Biochemist: The target is a DUF5071 domain-containing protein from Paenibacillus, and the binder is a nanobody, numbered sequentially along its chain.

Target: MAAGYKLAYSRKVCNLLLTVPKETVPYVAEVLNGGDDIWKEWCLQCYVSQLPEEFRHPLETQIQRIAYNPTKGEELEEVHITARELLKDFS

Starting nanobody: EVQLVESGGGLVQTGGSLRLSCTASGSISSFIVMGWYRQVPGTQYELVAGIAIGDNTYYEDSVKGRFTISRDNAKNTLYLQMNSLKPEDTGMYYCAGMLIDGPKQSWGQGTQVTVSS

Predicted complex (target, then binder):
């Protein structure tokens, strides 16, 4: 019961995922396509913000979607704001 | 749908050792990351050790050199070998994992570790 919390929200877990980005980018892509907007926000803040440029391409379309066509839930959790800030840094 | 069950906790004196086990109801290759968390009542959960797909590991500074995370894919089991235990290591230890096939998590029920002075 008390142990049902989300692993992806831990900065340490995100940093561990970043040690194997080739294997973990598809997982983050699934998160960004999913319905857990709090989880999306943490993935953008922790994982994507530190993701080496060579691994960013598979995520780019969904980050653009969130930035400019967010769902209501994504707006509530401010995921679209985080996505827009990340896109400024992707060039 | 993958269930995790922890075992191996107990009461041990300072300086002692315990080996925690976490057995999965399915293949542990289903997890992109597995880890051990602990909680002292009244505090936040702390990631103690983690292991990623490809076997890269993480250890919290307070346990480095004393704890070792490992896994045995054939037995669908994650381990935490805990040596040189201190009273500060007392807490409820949880096994957790992130699944490859979506943003799902599995989390065990926990096993108590108590280290007496």

How does it sit?

Structural biologist: It lies against a largely helical surface. CDR1 meets target Leu17 and Tyr27, CDR2 covers target Lys12, Leu16, Thr19 and Glu23, and CDR3 reaches target Leu7 and Trp39, with framework residues alongside. All structures and binding effects here are computed, not measured.

Biochemist: The first trial changes CDR3 methionine 98 to valine and glutamine 105 to isoleucine. Met98 touches target Leu7, Ala8 and Tyr27; Gln105 touches target Lys6, Leu7 and Trp39 and hydrogen-bonds to Leu7's backbone. Is the variant predicted to bind more strongly?

Structural biologist: No, more weakly, so the starting design remains the parent. The nanobody shifts, bringing Val98 against target Leu17 and Tyr27, and Ile105 against target Val13. Isoleucine's side chain cannot hydrogen-bond, which may loosen the hold around target Leu7.

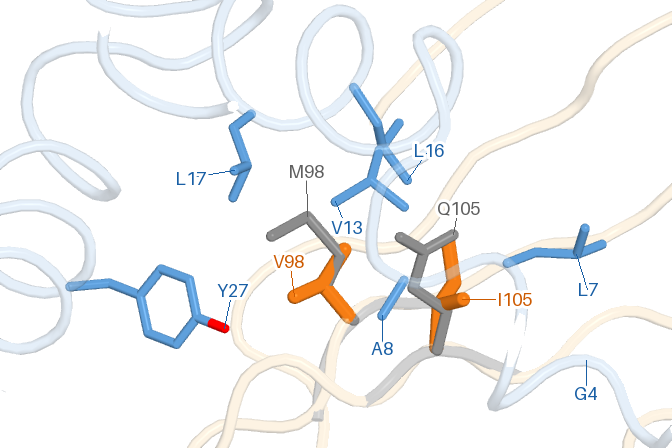
Glutamine 105 to isoleucine and methionine 98 to valine near target Leu7, Val13 and Tyr27, with the old binder overlaid on the new pose (old side chains gray, new orange, target blue). These views use one predicted model apiece and draw its polar contacts as dashes; the text follows the consensus of the predictions, so the two can differ.

Biochemist: Next come isoleucine 53 to leucine and tyrosine 58 to aspartate in CDR2, with methionine 98 to phenylalanine. Ile53 touches target Glu23, Tyr58 target Lys12 and Leu16, and Met98 the patch around target Leu7. Is predicted binding diminished?

Structural biologist: No, it is about the same, and the parent stays. Leu53 keeps target Glu23, Asp58 keeps only target Leu16, and Phe98 meets target Ala8 and Val13. Gains and losses may cancel.

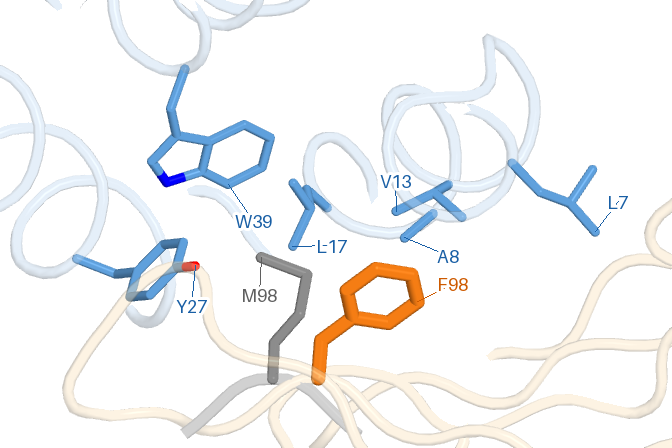
Methionine 98 to phenylalanine near target Leu7, Ala8 and Val13.

Biochemist: Ile32 in CDR1 rests on target Leu17 and Tyr27, while Ile100 in CDR3 grazes that tyrosine. Do isoleucine 32 to threonine and isoleucine 100 to asparagine weaken or strengthen modelled binding?

Structural biologist: They weaken it and are dropped. No reliable pose emerges, though losing hydrophobic surface beside that patch is a plausible cause.

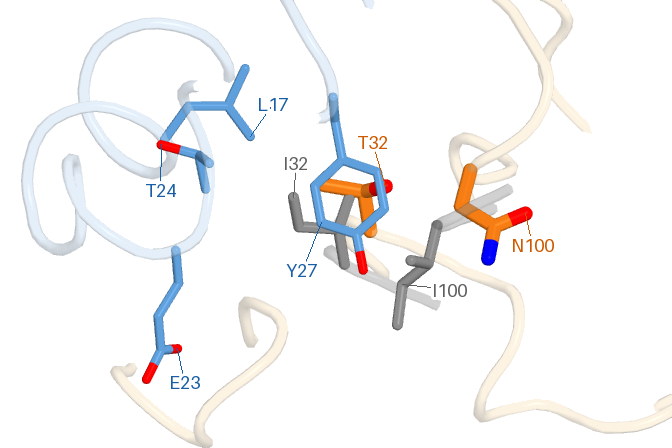
Isoleucine 32 to threonine and isoleucine 100 to asparagine, with target Leu17 and Tyr27.

Biochemist: Take isoleucine 32 to phenylalanine, with glycine 102 to tyrosine in CDR3, where the glycine only brushes target Tyr27. Is that a stronger predicted binder?

Structural biologist: No, a weaker one, so the parent stands. Its placement is uncertain, leaving no contacts to explain why.

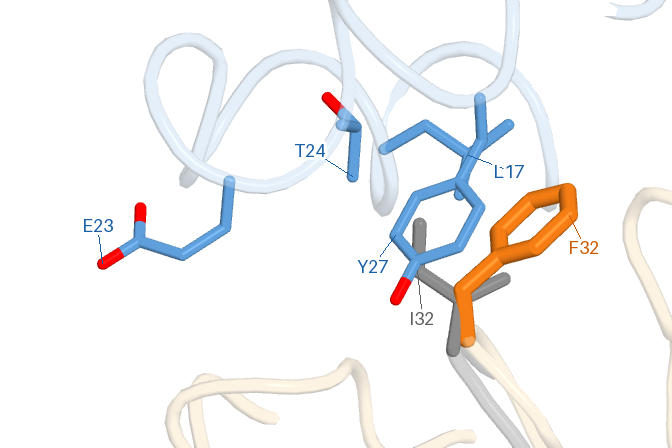
Isoleucine 32 to phenylalanine, with target Leu17 and Tyr27.

Biochemist: Now methionine 98 to leucine, lysine 104 to arginine and glutamine 105 to glutamate. Met98 and Gln105 both touch target Leu7; Lys104 has no stable partner. Is computed binding diminished?

Structural biologist: No, it is enhanced, and this becomes the parent. Leu98 contacts target Leu7 and Ala8, Arg104 stays free, and Glu105 hydrogen-bonds to the backbone of both those target residues. A carboxylate suits backbone NH groups, which may explain the trio's gain.

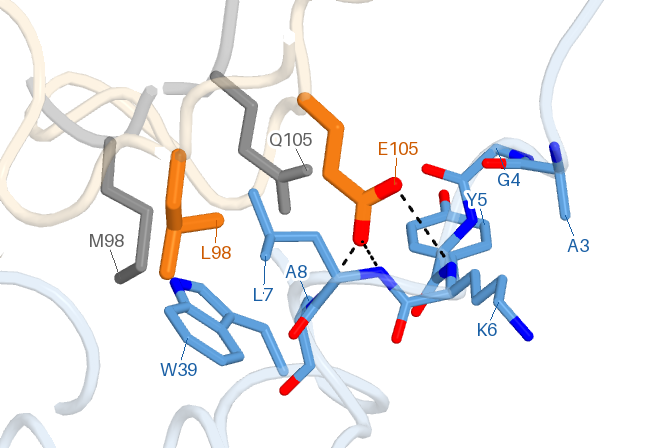
Glutamine 105 to glutamate and methionine 98 to leucine near target Leu7 and Ala8.

Biochemist: The next trial has isoleucine 53 to methionine, tyrosine 58 to asparagine and framework-adjacent alanine 96 to glutamine. Here Ile53 and Ala96 hardly reach the target, while Tyr58 hydrogen-bonds to target Lys12 and packs against it and Leu16. Weaker or stronger, as predicted?

Structural biologist: Weaker, so none is kept. Met53 meets target Glu23, Asn58 bonds to target Lys12's backbone, and Gln96 skims target Tyr5 and Leu7. Lost packing elsewhere, including Glu105 against target Leu7, may be the cost.

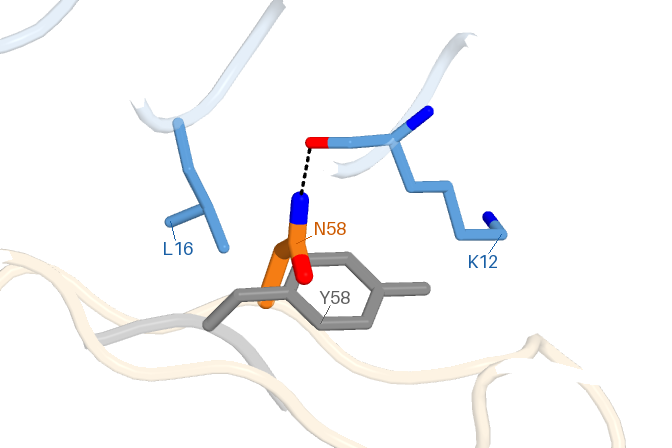
Tyrosine 58 to asparagine beside target Lys12 and Leu16.

Biochemist: What about isoleucine 32 to histidine and glycine 102 to threonine? Ile32 still lies on target Leu17 and Tyr27, and Gly102 has no lasting contact. Is this predicted to outbind the parent?

Structural biologist: Yes, and it takes over as parent. His32 keeps target Tyr27, while Thr102 grazes target Tyr9 and Trp39. The nanobody resettles: framework Tyr37 bonds to target Ala8's backbone, and Leu98 reaches target Tyr9. The new seating may matter more than either side chain.

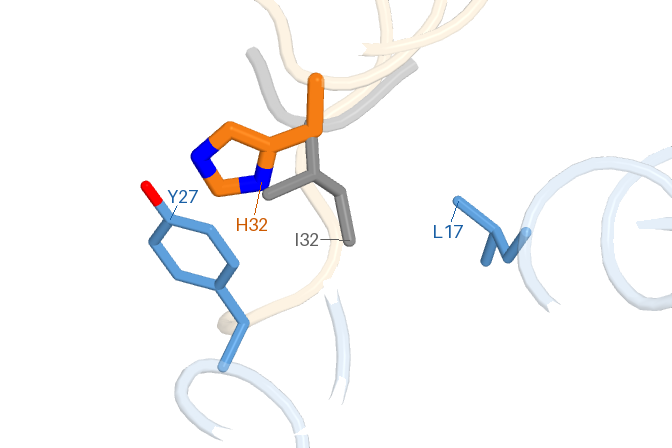
Isoleucine 32 to histidine near target Leu17 and Tyr27.

Biochemist: Then histidine 32 to proline, leucine 98 to methionine and proline 103 to alanine. His32 touches target Tyr27, Leu98 target Ala8, Tyr9 and Val13, and Pro103 target Trp39. Does expected binding diminish?

Structural biologist: Yes, greatly, and the parent stays. Most contacts survive, though Met98 trades target Tyr9 for Trp39. That hardly explains the drop; moving prolines may disturb the loops' shapes.

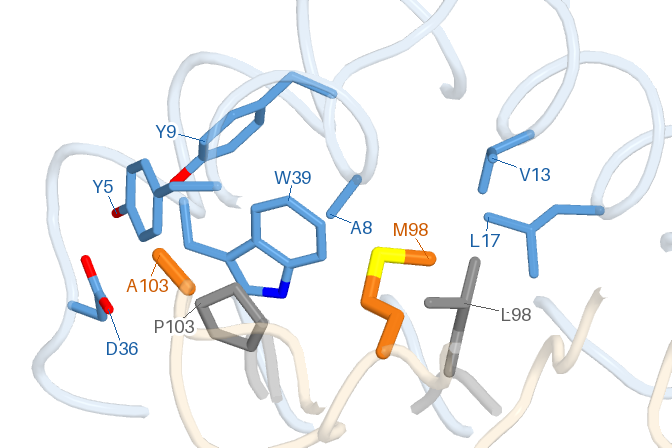
Leucine 98 to methionine and proline 103 to alanine near target Tyr9 and Trp39.

Biochemist: Consider isoleucine 53 to phenylalanine, asparagine 56 to tyrosine and isoleucine 100 to leucine. Ile53 touches target Glu23 and Tyr27, and Asn56 in CDR2 hydrogen-bonds to target Thr19. Ile100 now contacts target Leu17, Thr24 and Tyr27. Do they weaken or strengthen predicted binding?

Structural biologist: They weaken it sharply and are discarded. Phe53 keeps its partners, but Tyr56 loses the hydrogen bond, Leu100 loses target Thr24, and the pose shifts. Both positions may be sensitive to shape.

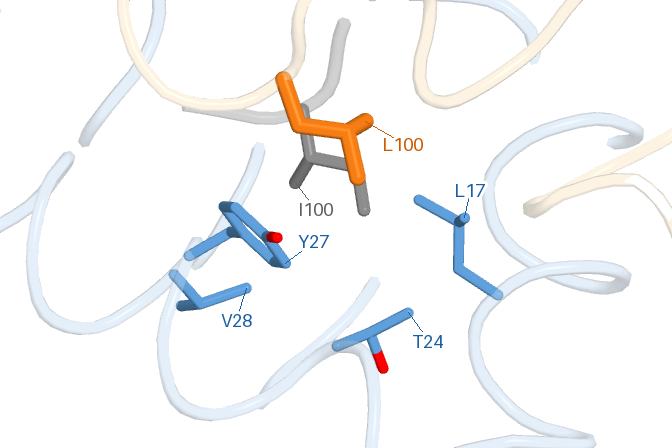
Isoleucine 100 to leucine among target Leu17, Thr24, Tyr27 and Val28.

Biochemist: Next are isoleucine 51 to arginine in CDR2, isoleucine 100 to valine and glutamate 105 to lysine. Ile51 skims target Leu16, Ile100 sits by target Tyr27, and Glu105 bonds to target Ala8's backbone. A stronger binder in the prediction?

Structural biologist: No, far weaker, with no trustworthy pose, so the parent remains. Lysine cannot accept glutamate's hydrogen bond and valine fills less space, but the cause stays uncertain.

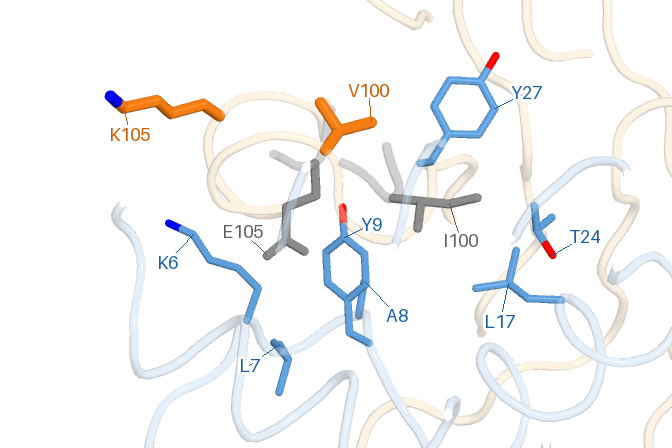
Isoleucine 100 to valine and glutamate 105 to lysine, overlaid on the parent's pose near target Ala8 and Tyr27.

Biochemist: Tyr58 lies against target Lys12 and Leu16, and the backbone of Leu99 in CDR3 bonds to target Tyr9. Do tyrosine 58 to phenylalanine and leucine 99 to threonine diminish modelled binding?

Structural biologist: No, they enhance it, giving a new parent. Both positions keep their contacts, while Glu105 regains its bond to target Leu7's backbone and packs against target Ala8. The benefit may be indirect, through how CDR3 sits.

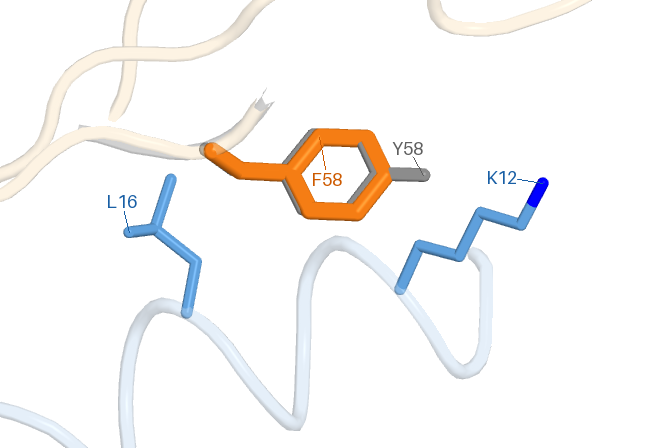
Tyrosine 58 to phenylalanine beside target Lys12 and Leu16.

Biochemist: Now asparagine 56 to glutamine, phenylalanine 58 to tyrosine and leucine 98 to asparagine. Asn56 touches target Thr19 and Val20, Phe58 target Lys12 and Leu16, and Leu98 target Ala8, Tyr9 and Val13. Is predicted binding weakened or strengthened?

Structural biologist: Strengthened, and all three carry forward. Gln56 keeps the bond to target Thr19, Tyr58's hydroxyl allows one to target Lys12, and Asn98 touches just target Tyr9. His32 also gains target Leu17 and Thr24, suggesting a closer overall fit.

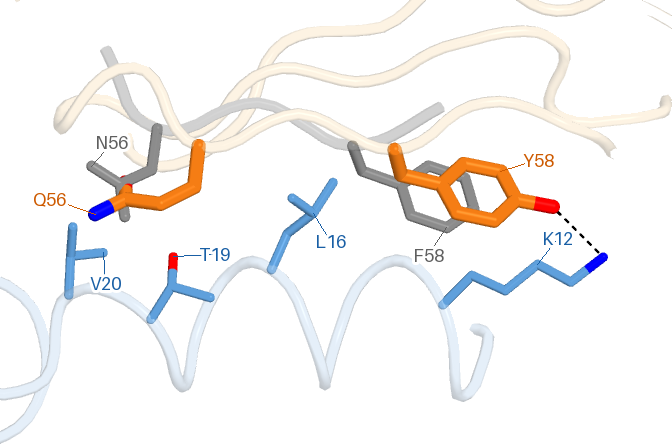
Asparagine 56 to glutamine and phenylalanine 58 to tyrosine near target Lys12, Leu16 and Thr19.

Biochemist: Gly50 in CDR2 barely reaches target Leu16, and Ile53 rests on target Val20 and Glu23. With glycine 50 to tyrosine and isoleucine 53 to asparagine, is computed binding stronger?

Structural biologist: No, much weaker, so both are dropped. There is no dependable pose; tyrosine may crowd the interface, and asparagine may suit target Val20 poorly.

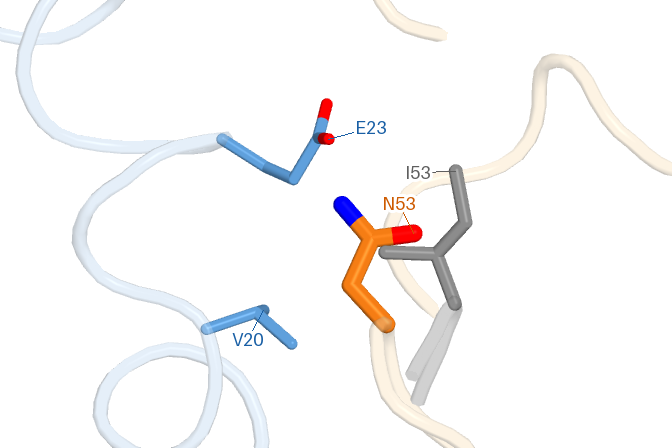
Isoleucine 53 to asparagine, overlaid on the parent's pose near target Val20 and Glu23.

Biochemist: Take histidine 32 to isoleucine and aspartate 101 to threonine. His32 touches target Leu17, Thr24 and Tyr27; Asp101 in CDR3 touches that tyrosine, near target Glu30's like charge. Is predicted binding diminished?

Structural biologist: Yes, severely, and the parent stands. Thr101 removes the repulsion and touches target Tyr27 and Glu30, but Ile32 retains only the tyrosine, and CDR2 loses packing on target Val20. Those losses probably outweigh any relief.

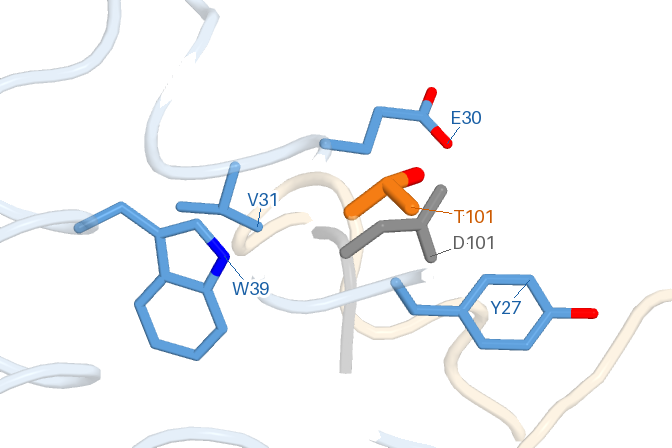
Aspartate 101 to threonine near target Tyr27 and Glu30.

Biochemist: Do glycine 50 to proline and tyrosine 58 to glycine weaken or strengthen expected binding? Both old residues border target Leu16, and Tyr58 also holds target Lys12.

Structural biologist: They weaken it greatly and are not kept. Pro50 contacts target Leu16, but Gly58 scarcely does and loses target Lys12. Removing the side chain probably leaves a gap, and proline may strain the strand.

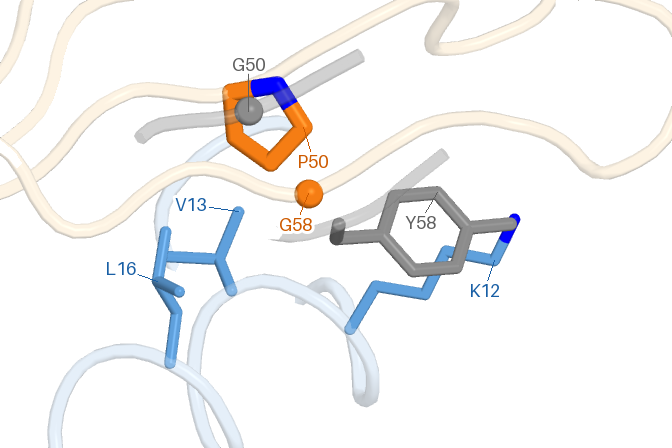
Tyrosine 58 to glycine and glycine 50 to proline near target Lys12 and Leu16.

Biochemist: Next, glutamine 56 to glycine and asparagine 98 to arginine. Gln56 bonds to target Thr19, and Asn98 touches target Tyr9. Is this a stronger predicted binder?

Structural biologist: No, a far weaker one, leaving the parent unchanged. Arg98 adds a bond to target Ala8's backbone, but Gly56 forfeits the one to target Thr19, and His32 loses target Leu17 and Thr24. The new bond apparently cannot compensate.

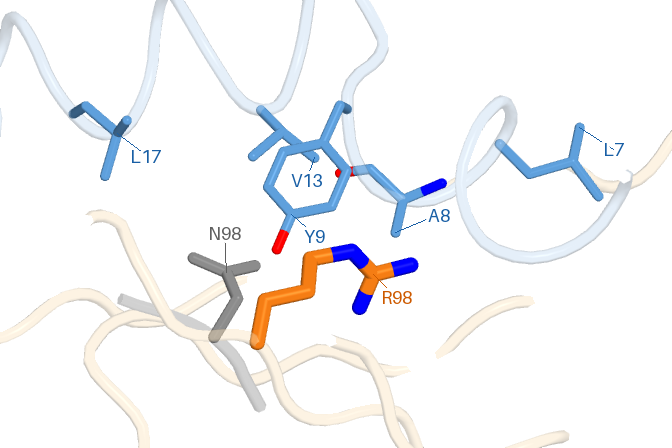
Asparagine 98 to arginine near target Ala8 and Tyr9.

Biochemist: And glutamine 56 to asparagine with threonine 99 to tyrosine? Gln56 holds target Thr19, and Thr99's backbone bonds to target Tyr9. Is modelled binding diminished?

Structural biologist: Yes, so the parent stays. Asn56 bonds to both the side chain and backbone of target Thr19, but Tyr99 loses its bond and only brushes target Trp39. His32 again loses packing, so a poorer overall fit seems likely.

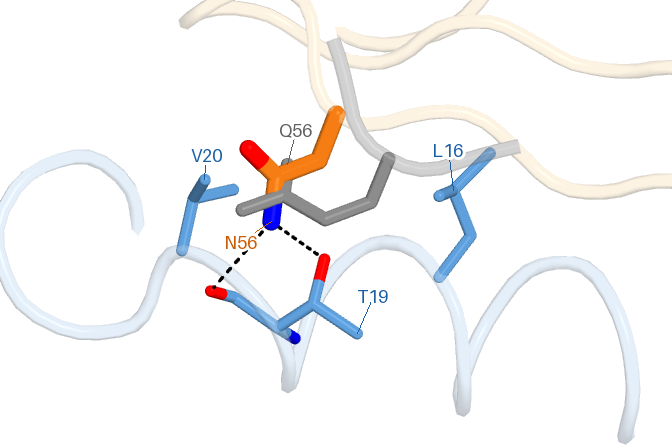
Glutamine 56 to asparagine near target Thr19 and Val20.

Biochemist: Which design comes out best?

Structural biologist: The parent from the trial that introduced Gln56 and Asn98. It also carries the mutations to His32, Thr99, Thr102, Arg104 and Glu105. It is predicted to bind far better than the start, with a confidently modelled interface.

Final nanobody: EVQLVESGGGLVQTGGSLRLSCTASGSISSFHVMGWYRQVPGTQYELVAGIAIGDQTYYEDSVKGRFTISRDNAKNTLYLQMNSLKPEDTGMYYCAGNTIDTPRESWGQGTQVTVSS

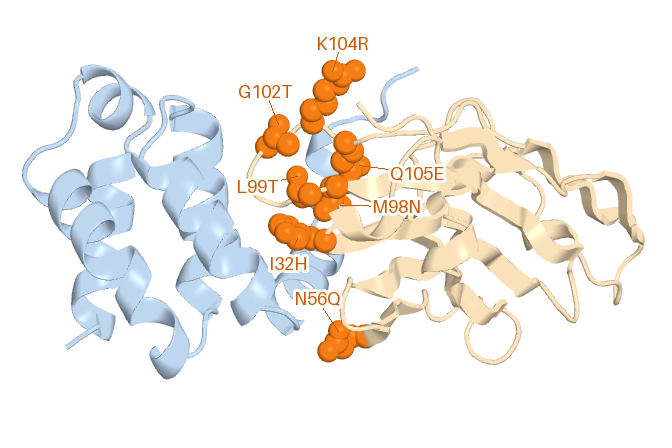
The final complex, target pale blue and binder pale orange, with side chains that differ from the start as orange spheres.

Biochemist: What does this target want from a binder?

Structural biologist: Mutations always came in groups, so individual credit is tentative. The predictions favor Ile100 in the hydrophobic patch around target Leu17, Tyr27, Val28, Trp42 and Tyr47, with histidine beside it at binder position 32. In CDR2, they favor a small residue at 50, an aliphatic one at 53, and an amide at 56 bonding to target Thr19. A ring at 58 suits target Lys12 and Leu16, although a variant with aspartate there holds level; framework Glu60 forms a salt bridge with that lysine.

In CDR3, they favor Pro103 against target Trp39, glutamate at 105 near target Ala8, and Asn98, Thr99 and Thr102 around target Tyr9, the threonines bonding through their backbones. They disfavor variants that replace Ile100, put glycine at 56 or 58, introduce proline at 32 or 50, or gain a local bond while loosening the packing around His32.